Mutating a nanobody against an Enterococcus villorum DUF1048 protein

The target is the DUF1048 domain-containing protein of Enterococcus villorum.

Target sequence: MMFRKMIEEKKDWHAYMNRVKKLPEDYQMVYKECRKYFFKVLSVETFQMAECLQEILDLFEEGSTNGKAVLDITGKDIAAFCDGLIESQKY

Starting nanobody (numbered sequentially along the chain): QVQLVESGGGLVQAGGSLRLSCAASGFTLSRGSSHWYRQAPGKEREWVAAILRSDSITHYADSVKGRFTISRDNAKNTVYLQMNSLKPEDTAVYYCNVRLFIRPFYREQYWGQGTQVTVSS

Predicted structure:
Amino acid sequence: MMFRKMIEEKKDWHAYMNRVKKLPEDYQMVYKECRKYFFKVLSVETFQMAECLQEILDLFEEGSTNGKAVLDITGKDIAAFCDGLIESQKY
Amino acid sequence: QVQLVESGGGLVQAGGSLRLSCAASGFTLSRGSSHWYRQAPGKEREWVAAILRSDSITHYADSVKGRFTISRDNAKNTVYLQMNSLKPEDTAVYYCNVRLFIRPFYREQYWGQGTQVTVSS
Repeated sequence: MMFRKMIEEKKDWHAYMNRVKKLPEDYQMVYKECRKYFFKVLSVETFQMAECLQEILDLFEEGSTNGKAVLDITGKDIAAFCDGLIESQKY
Repeated sequence: QVQLVESGGGLVQAGGSLRLSCAASGFTLSRGSSHWYRQAPGKEREWVAAILRSDSITHYADSVKGRFTISRDNAKNTVYLQMNSLKPEDTAVYYCNVRLFIRPFYREQYWGQGTQVTVSS
């Protein structure tokens, strides 16, 4: 059980990181800012942070493919954007 | 056991409106993000709109922005696409897609069967 769980987690992480690396450079910069913000405000809720980051990644992939600027998706207030994602998961 | 069932498609004149529905069963829709995609004959499936777990976060493809509105009714466990000012270029099969975040760095996707929208000139 534990060995298979480690293999699945490693595969999940690699697939996830490959998706992040395929984003345009400006998207990757904003993604990193979101991750930093979540570390600051969600430090004890690691699953919640992973959910928010995955939702951001989905959105960024669609936005970049559609030719949008990353700030058209998040707005200039990246912290407010992240707070909106956190609010959807309370309680 | 997750099911997504689209409805509301049909034939409509250019400039007209339609409202698509995607009713979910087997999970709570508000715990995932919902998307609409469309596929015209001979073309690749393209993303149309998204509504995130937060109802206040919606996004649209540029080709539909200002004309289409995605929304969710959590009491009915249903996501909608209101399509106004329809053009012949909007003719496609429209698909509902839901993404559930079931573990760190992994998510499931579910697709409906699609509903046909045909816009006549």

Every structure and binding outcome here is a computed prediction, with no affinity measurement behind it.

1. Arg103→Thr ranks far lower than the starting design. In that design, this CDR3 arginine forms a salt bridge with target Asp12. Threonine is short and neutral, so it can supply neither the reach nor the charge. The mutant yields no reliable model of the complex, which leaves the lost ion pair as a plausible but unconfirmed cause.

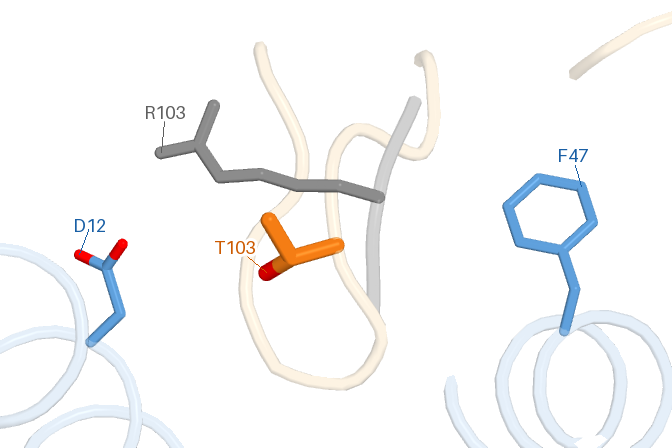
Arg103→Thr beside target Asp12 and Phe47, with the old side chain in gray, the new one in orange and target residues in blue. Each close-up shows one of several predicted models, with close polar atoms joined by dashes; the text goes by what most predictions agree on, which may be fewer bonds.

2. Arg107→Tyr ranks about level with the incumbent, which is still the starting design. The CDR3 arginine pairs with target Asp58 but also lies near the like charge of target Arg19. Tyrosine hydrogen-bonds to both and rests against target Gln54 and Asp58. Elsewhere, binder Leu52, Phe101 and Phe105 gain contact with target Leu59, Glu51 and Leu53, respectively. Losing a salt bridge may roughly cancel the benefit of less repulsion and new contacts. Arg107 stays.

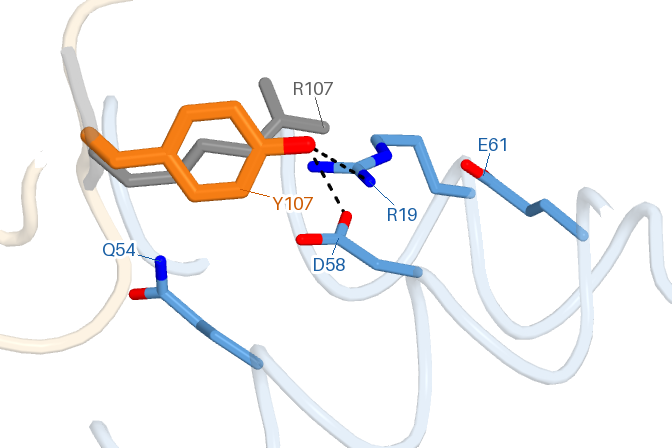
Arg107→Tyr with target Arg19, Gln54, Asp58 and Glu61.

3. Tyr106→His is predicted to be tolerated, with no clear gain. In CDR3, the tyrosine lies against target Asp12 while its backbone hydrogen-bonds to target Gln54. Histidine keeps both interactions and adds a hydrogen bond to Asp12, and binder Phe105 gains a backbone bond to Gln54. The extra bonds do not translate into a better rank, and the mutation is not carried forward.

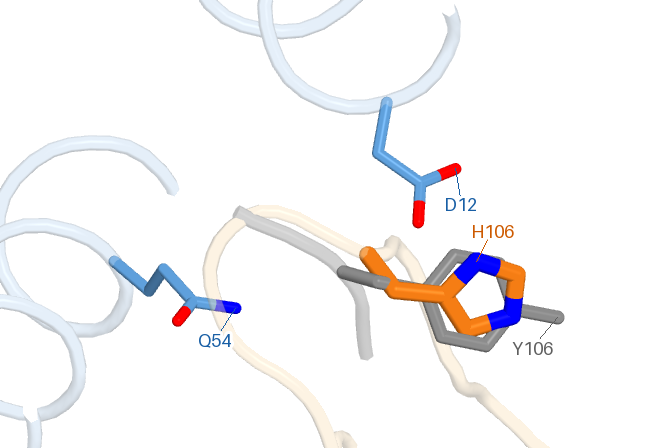
Tyr106→His with target Asp12 and Gln54.

4. With His59→Phe, the ranking is essentially unchanged. This CDR2 side chain sits against target Leu59 and Ile73, and phenylalanine meets the same residues. A more hydrophobic ring might seem a natural match for these aliphatic neighbours, but either ring appears to cover them adequately. The incumbent keeps its histidine.

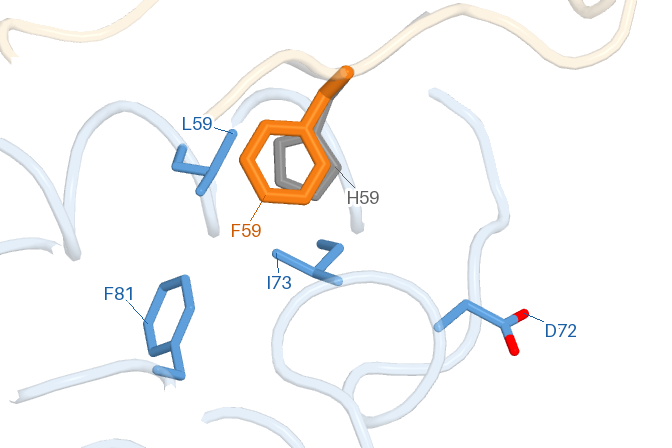
His59→Phe with target Leu59, Asp72, Ile73 and Phe81.

5. Ser33→Arg is predicted to be severely damaging. The CDR1 serine only grazes target Glu55 and Asp58. Those acids look like good partners for an arginine, yet the mutant cannot be placed on the target with confidence. One possibility is that the long side chain has no room here, since binder Arg53 and Arg99 already engage these acids. Serine is retained.

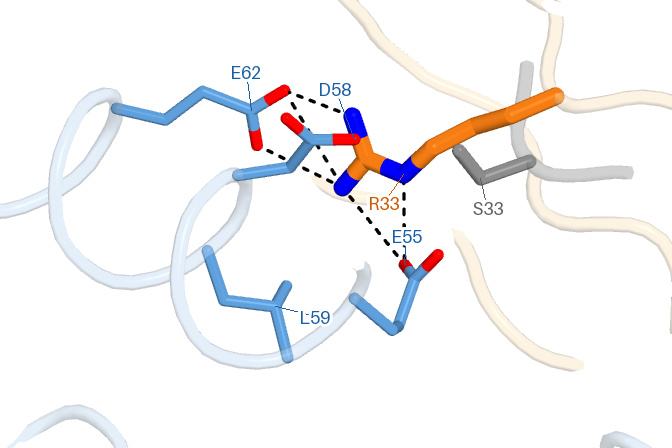
Ser33→Arg with target Glu55, Asp58, Leu59 and Glu62.

6. Leu52→Ala underperforms the incumbent in silico by a wide margin. The CDR2 leucine leans on target Glu55, whose side chain offers nonpolar carbons as well as a charged tip. The mutant's binding mode is unresolved. Trimming leucine to a methyl group probably leaves a gap, and it may also loosen the loop that presents binder Arg53. Leucine stays.

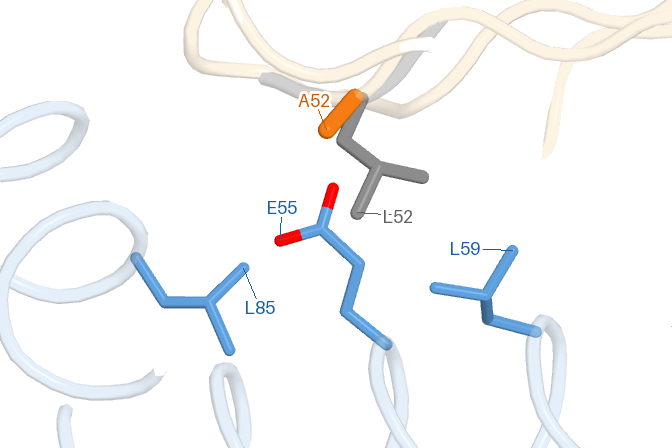
Leu52→Ala, laid onto the earlier design's pose, with target Glu55, Leu59 and Leu85.

7. Ile102→Leu neither outperforms nor underperforms the incumbent to any real degree. Both isomers make only marginal contact with target Phe47 from CDR3, although the mutant adds a backbone hydrogen bond between binder Phe105 and target Gln54. Rearranging a hydrophobic side chain that contributes so little to the interface seems to matter little, and the mutation is dropped.

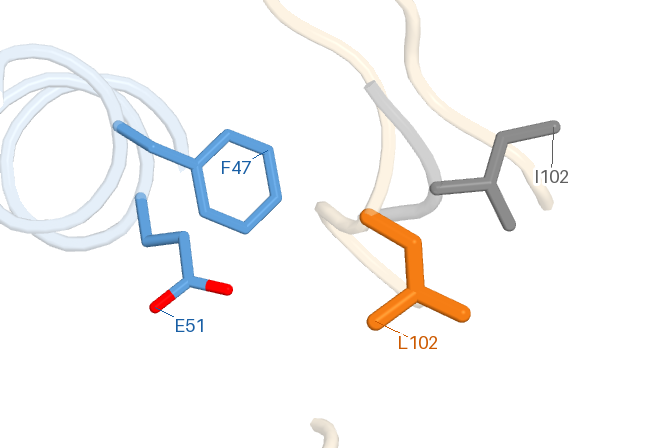
Ile102→Leu with target Phe47 and Glu51.

8. Phe105→Val is far inferior by the score. The CDR3 phenylalanine nestles against target Asp12, Trp13 and Tyr16, a helical patch with a strongly aromatic character. Valine is also hydrophobic, but it is shorter and has no flat face to offer those rings. No dependable complex emerges for the mutant, which suggests that this patch needs size and shape as well as hydrophobicity. Phe105 remains.

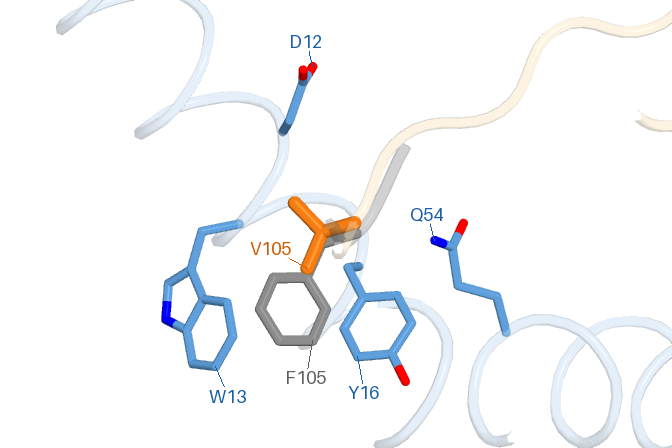
Phe105→Val with target Asp12, Trp13, Tyr16 and Gln54.

9. Arg107→Asp ranks much worse than the incumbent. Reversing the charge could in principle turn the repulsion from target Arg19 into attraction. However, it also gives up the salt bridge to target Asp58 and brings a carboxylate toward that residue and target Glu61. The docking is too uncertain to supply new contacts. Because neutral tyrosine is tolerated here, the negative charge or the short reach is a likelier culprit than the loss of arginine's charge alone. The mutation is discarded.

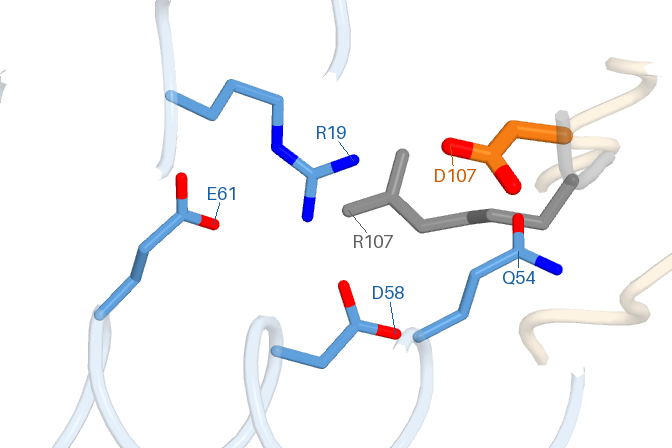
Arg107→Asp, laid onto the earlier design's pose, with target Arg19, Gln54, Asp58 and Glu61.

10. Ser54→Asn ranks higher and becomes the incumbent. The CDR2 serine simply rests on target Ser88. Asparagine preserves that contact and extends an amide far enough to hydrogen-bond with the backbone of target Gly84, where the lack of a side chain leaves the helix accessible. Binder Ile57 loses its contact with target Leu85, but the new bond plausibly more than compensates.

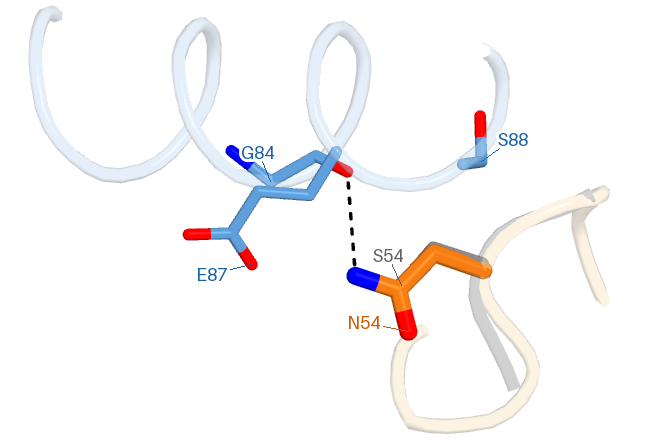
Ser54→Asn with target Gly84, Glu87 and Ser88.

11. For Tyr106→Glu, the prediction is heavy damage relative to the new incumbent. The tyrosine lies against target Asp12 and bonds to target Gln54 through its backbone. Glutamate could keep a backbone bond, but it would set a negative charge beside Asp12. The model gives no trustworthy arrangement for this mutant, so repulsion is an inference, though one consistent with the tolerance for histidine. Tyr106 is kept.

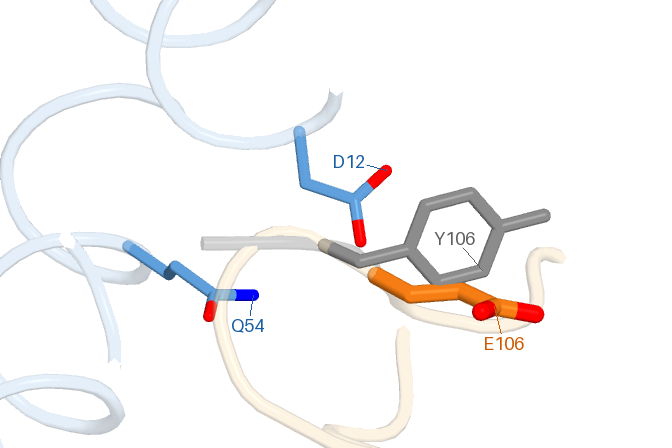
Tyr106→Glu with target Asp12 and Gln54.

12. Arg53→Asn ranks far below the incumbent. From CDR2, the arginine lies along target Glu51, Glu55 and Gln89 and forms salt bridges with both glutamates. Asparagine keeps the backbone hydrogen bond to Glu55 and bonds to Gln89, but the salt bridges and the side-chain packing disappear. Binder Asp62 also loses its backbone bond to target Asn66. New contacts from binder Leu52, Ile57 and Phe105 to target Leu59, Leu85 and Leu53, respectively, do not rescue the mutant. This acidic patch appears to need a long, positive side chain, and arginine stays.

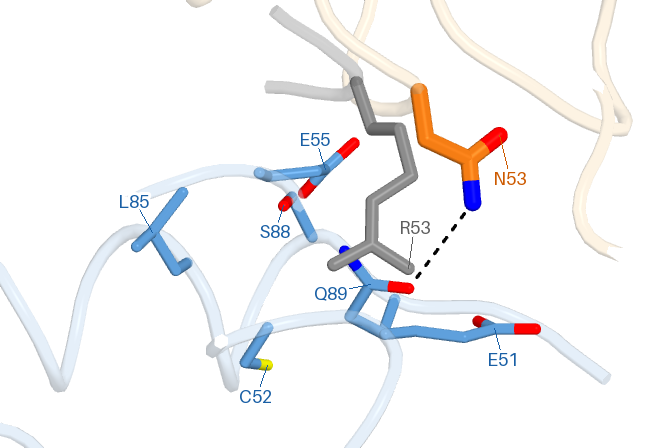
Arg53→Asn with target Glu51, Cys52, Glu55, Leu85, Ser88 and Gln89.

13. Tyr106→Asn is on a par with the incumbent by the score. Like tyrosine, asparagine touches target Asp12 and holds target Gln54 through its backbone. Binder Asn54 additionally settles against target Gly84, and binder Phe101 against target Asp58. With tyrosine, histidine and asparagine all acceptable, a ring seems unnecessary here, and the glutamate result looks more like a matter of charge. The incumbent is unchanged.

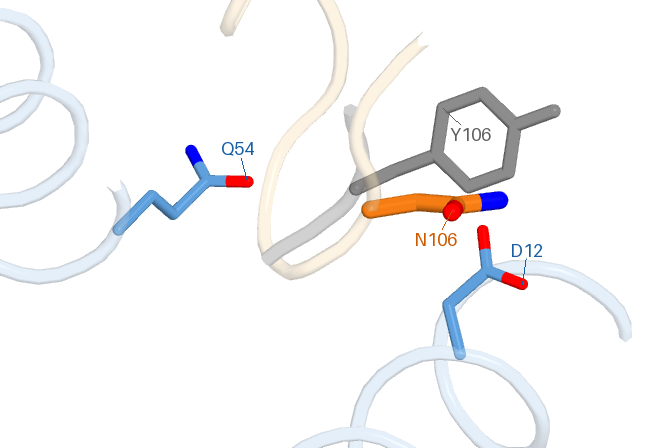
Tyr106→Asn with target Asp12 and Gln54.

14. In silico, Ile57→Thr underperforms badly. In the incumbent, this CDR2 isoleucine covers target Gly84. Threonine keeps the branched shape but is smaller and carries a hydroxyl, and the mutant's position on the target is left in doubt. A poorer nonpolar fit over the glycine is a reasonable guess, although so modest a contact does not fully explain so large a drop. Isoleucine is retained.

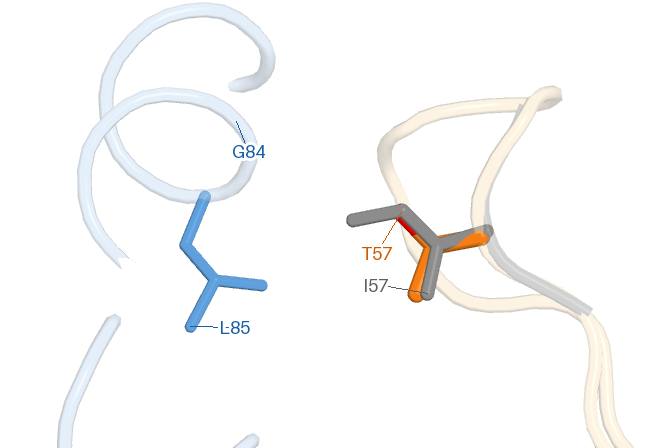
Ile57→Thr, laid onto the earlier design's pose, with target Gly84 and Leu85.

15. Ile102→Asp is predicted to be advantageous and takes over as the incumbent. The isoleucine merely brushes target Phe47, whereas the aspartate sits near the like charge of target Glu51, which would ordinarily be unfavorable. Around it, binder Leu52 gains contact with target Leu59, binder Phe101 with target Asp58, and the backbone of binder Phe105 bonds to target Gln54. The binder also loses contacts: Ile57 with target Gly84, the Asp62 backbone bond to target Asn66, and the Arg103 salt bridge to target Asp12. These changes do not clearly explain the improvement. Aspartate may favor a useful CDR3 conformation, or suit a largely exposed position better than a hydrophobic residue does.

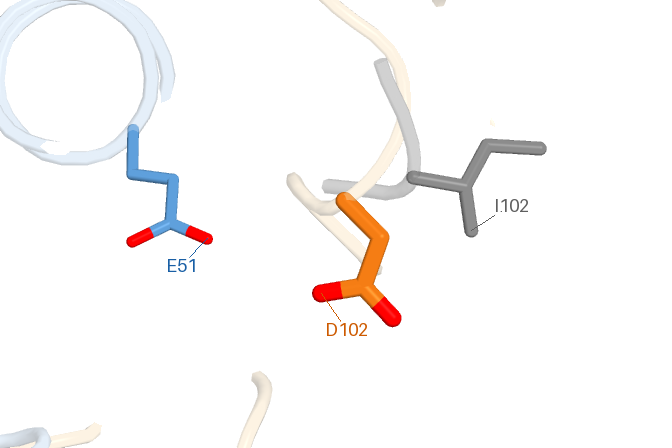
Ile102→Asp with target Glu51.

16. Phe101→Tyr is superior by the score and is carried forward. The CDR3 phenylalanine lies across target Glu51, Gln54, Glu55 and Asp58. Tyrosine keeps this whole footprint and adds a hydrogen bond to Asp58, so the likely benefit is a hydroxyl that matches the polar surface without sacrificing the ring. Binder Ser33 now meets target Glu55, and the bonds from binder Asp62 to target Asn66 and from binder Arg103 to target Asp12 return. Binder Leu52 loses contact with target Leu59, as does binder Phe105 with target Asp12.

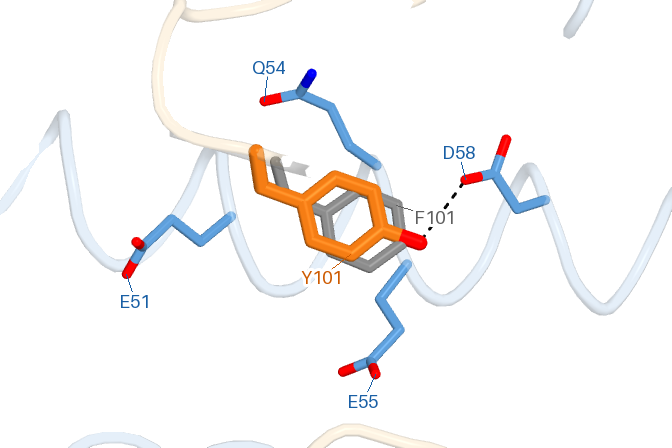
Phe101→Tyr with target Glu51, Gln54, Glu55 and Asp58.

The best design overall is Ser54→Asn + Phe101→Tyr + Ile102→Asp. It ranks far higher than the start, and its interface is predicted with confidence.

Final nanobody: QVQLVESGGGLVQAGGSLRLSCAASGFTLSRGSSHWYRQAPGKEREWVAAILRNDSITHYADSVKGRFTISRDNAKNTVYLQMNSLKPEDTAVYYCNVRLYDRPFYREQYWGQGTQVTVSS

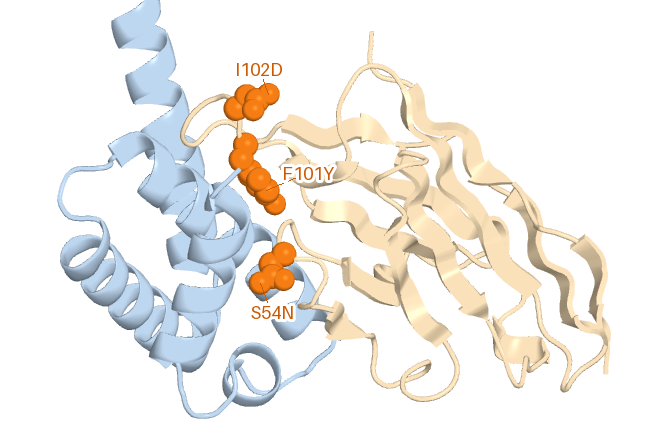
The final complex, with the target in pale blue, the binder in pale orange and the side chains that differ from the start as orange spheres.

On this acidic, helical surface, the predictions favor long, positive binder side chains at particular sites: Arg53 for target Glu51 and Glu55, and Arg103 for target Glu8 and Asp12. They favor a large aromatic at binder position 105 against target Trp13 and Tyr16, and nonpolar bulk at binder Leu52 and Ile57. Hydrogen-bond donors help where they add to existing contacts at binder Asn54, facing the target Gly84 backbone, and Tyr101, facing target Asp58. Aspartate is preferred at binder position 102, for reasons that remain unclear. Binder Arg99, Tyr37, Trp47, Tyr60 and Asp62 also carry the modelled interface, between them engaging target Asp58, Glu62, Asn66 and Lys68, but they are untested by mutation.

There is some latitude in the binder: position 59 accepts histidine or phenylalanine, 106 accepts tyrosine, histidine or asparagine, and 107 accepts arginine or tyrosine. The predictions argue against acidic residues at binder positions 106 and 107, against shrinking the side chains at 52, 53, 57, 103 and 105, and against replacing the small Ser33 with arginine, however attractive the nearby target acids look.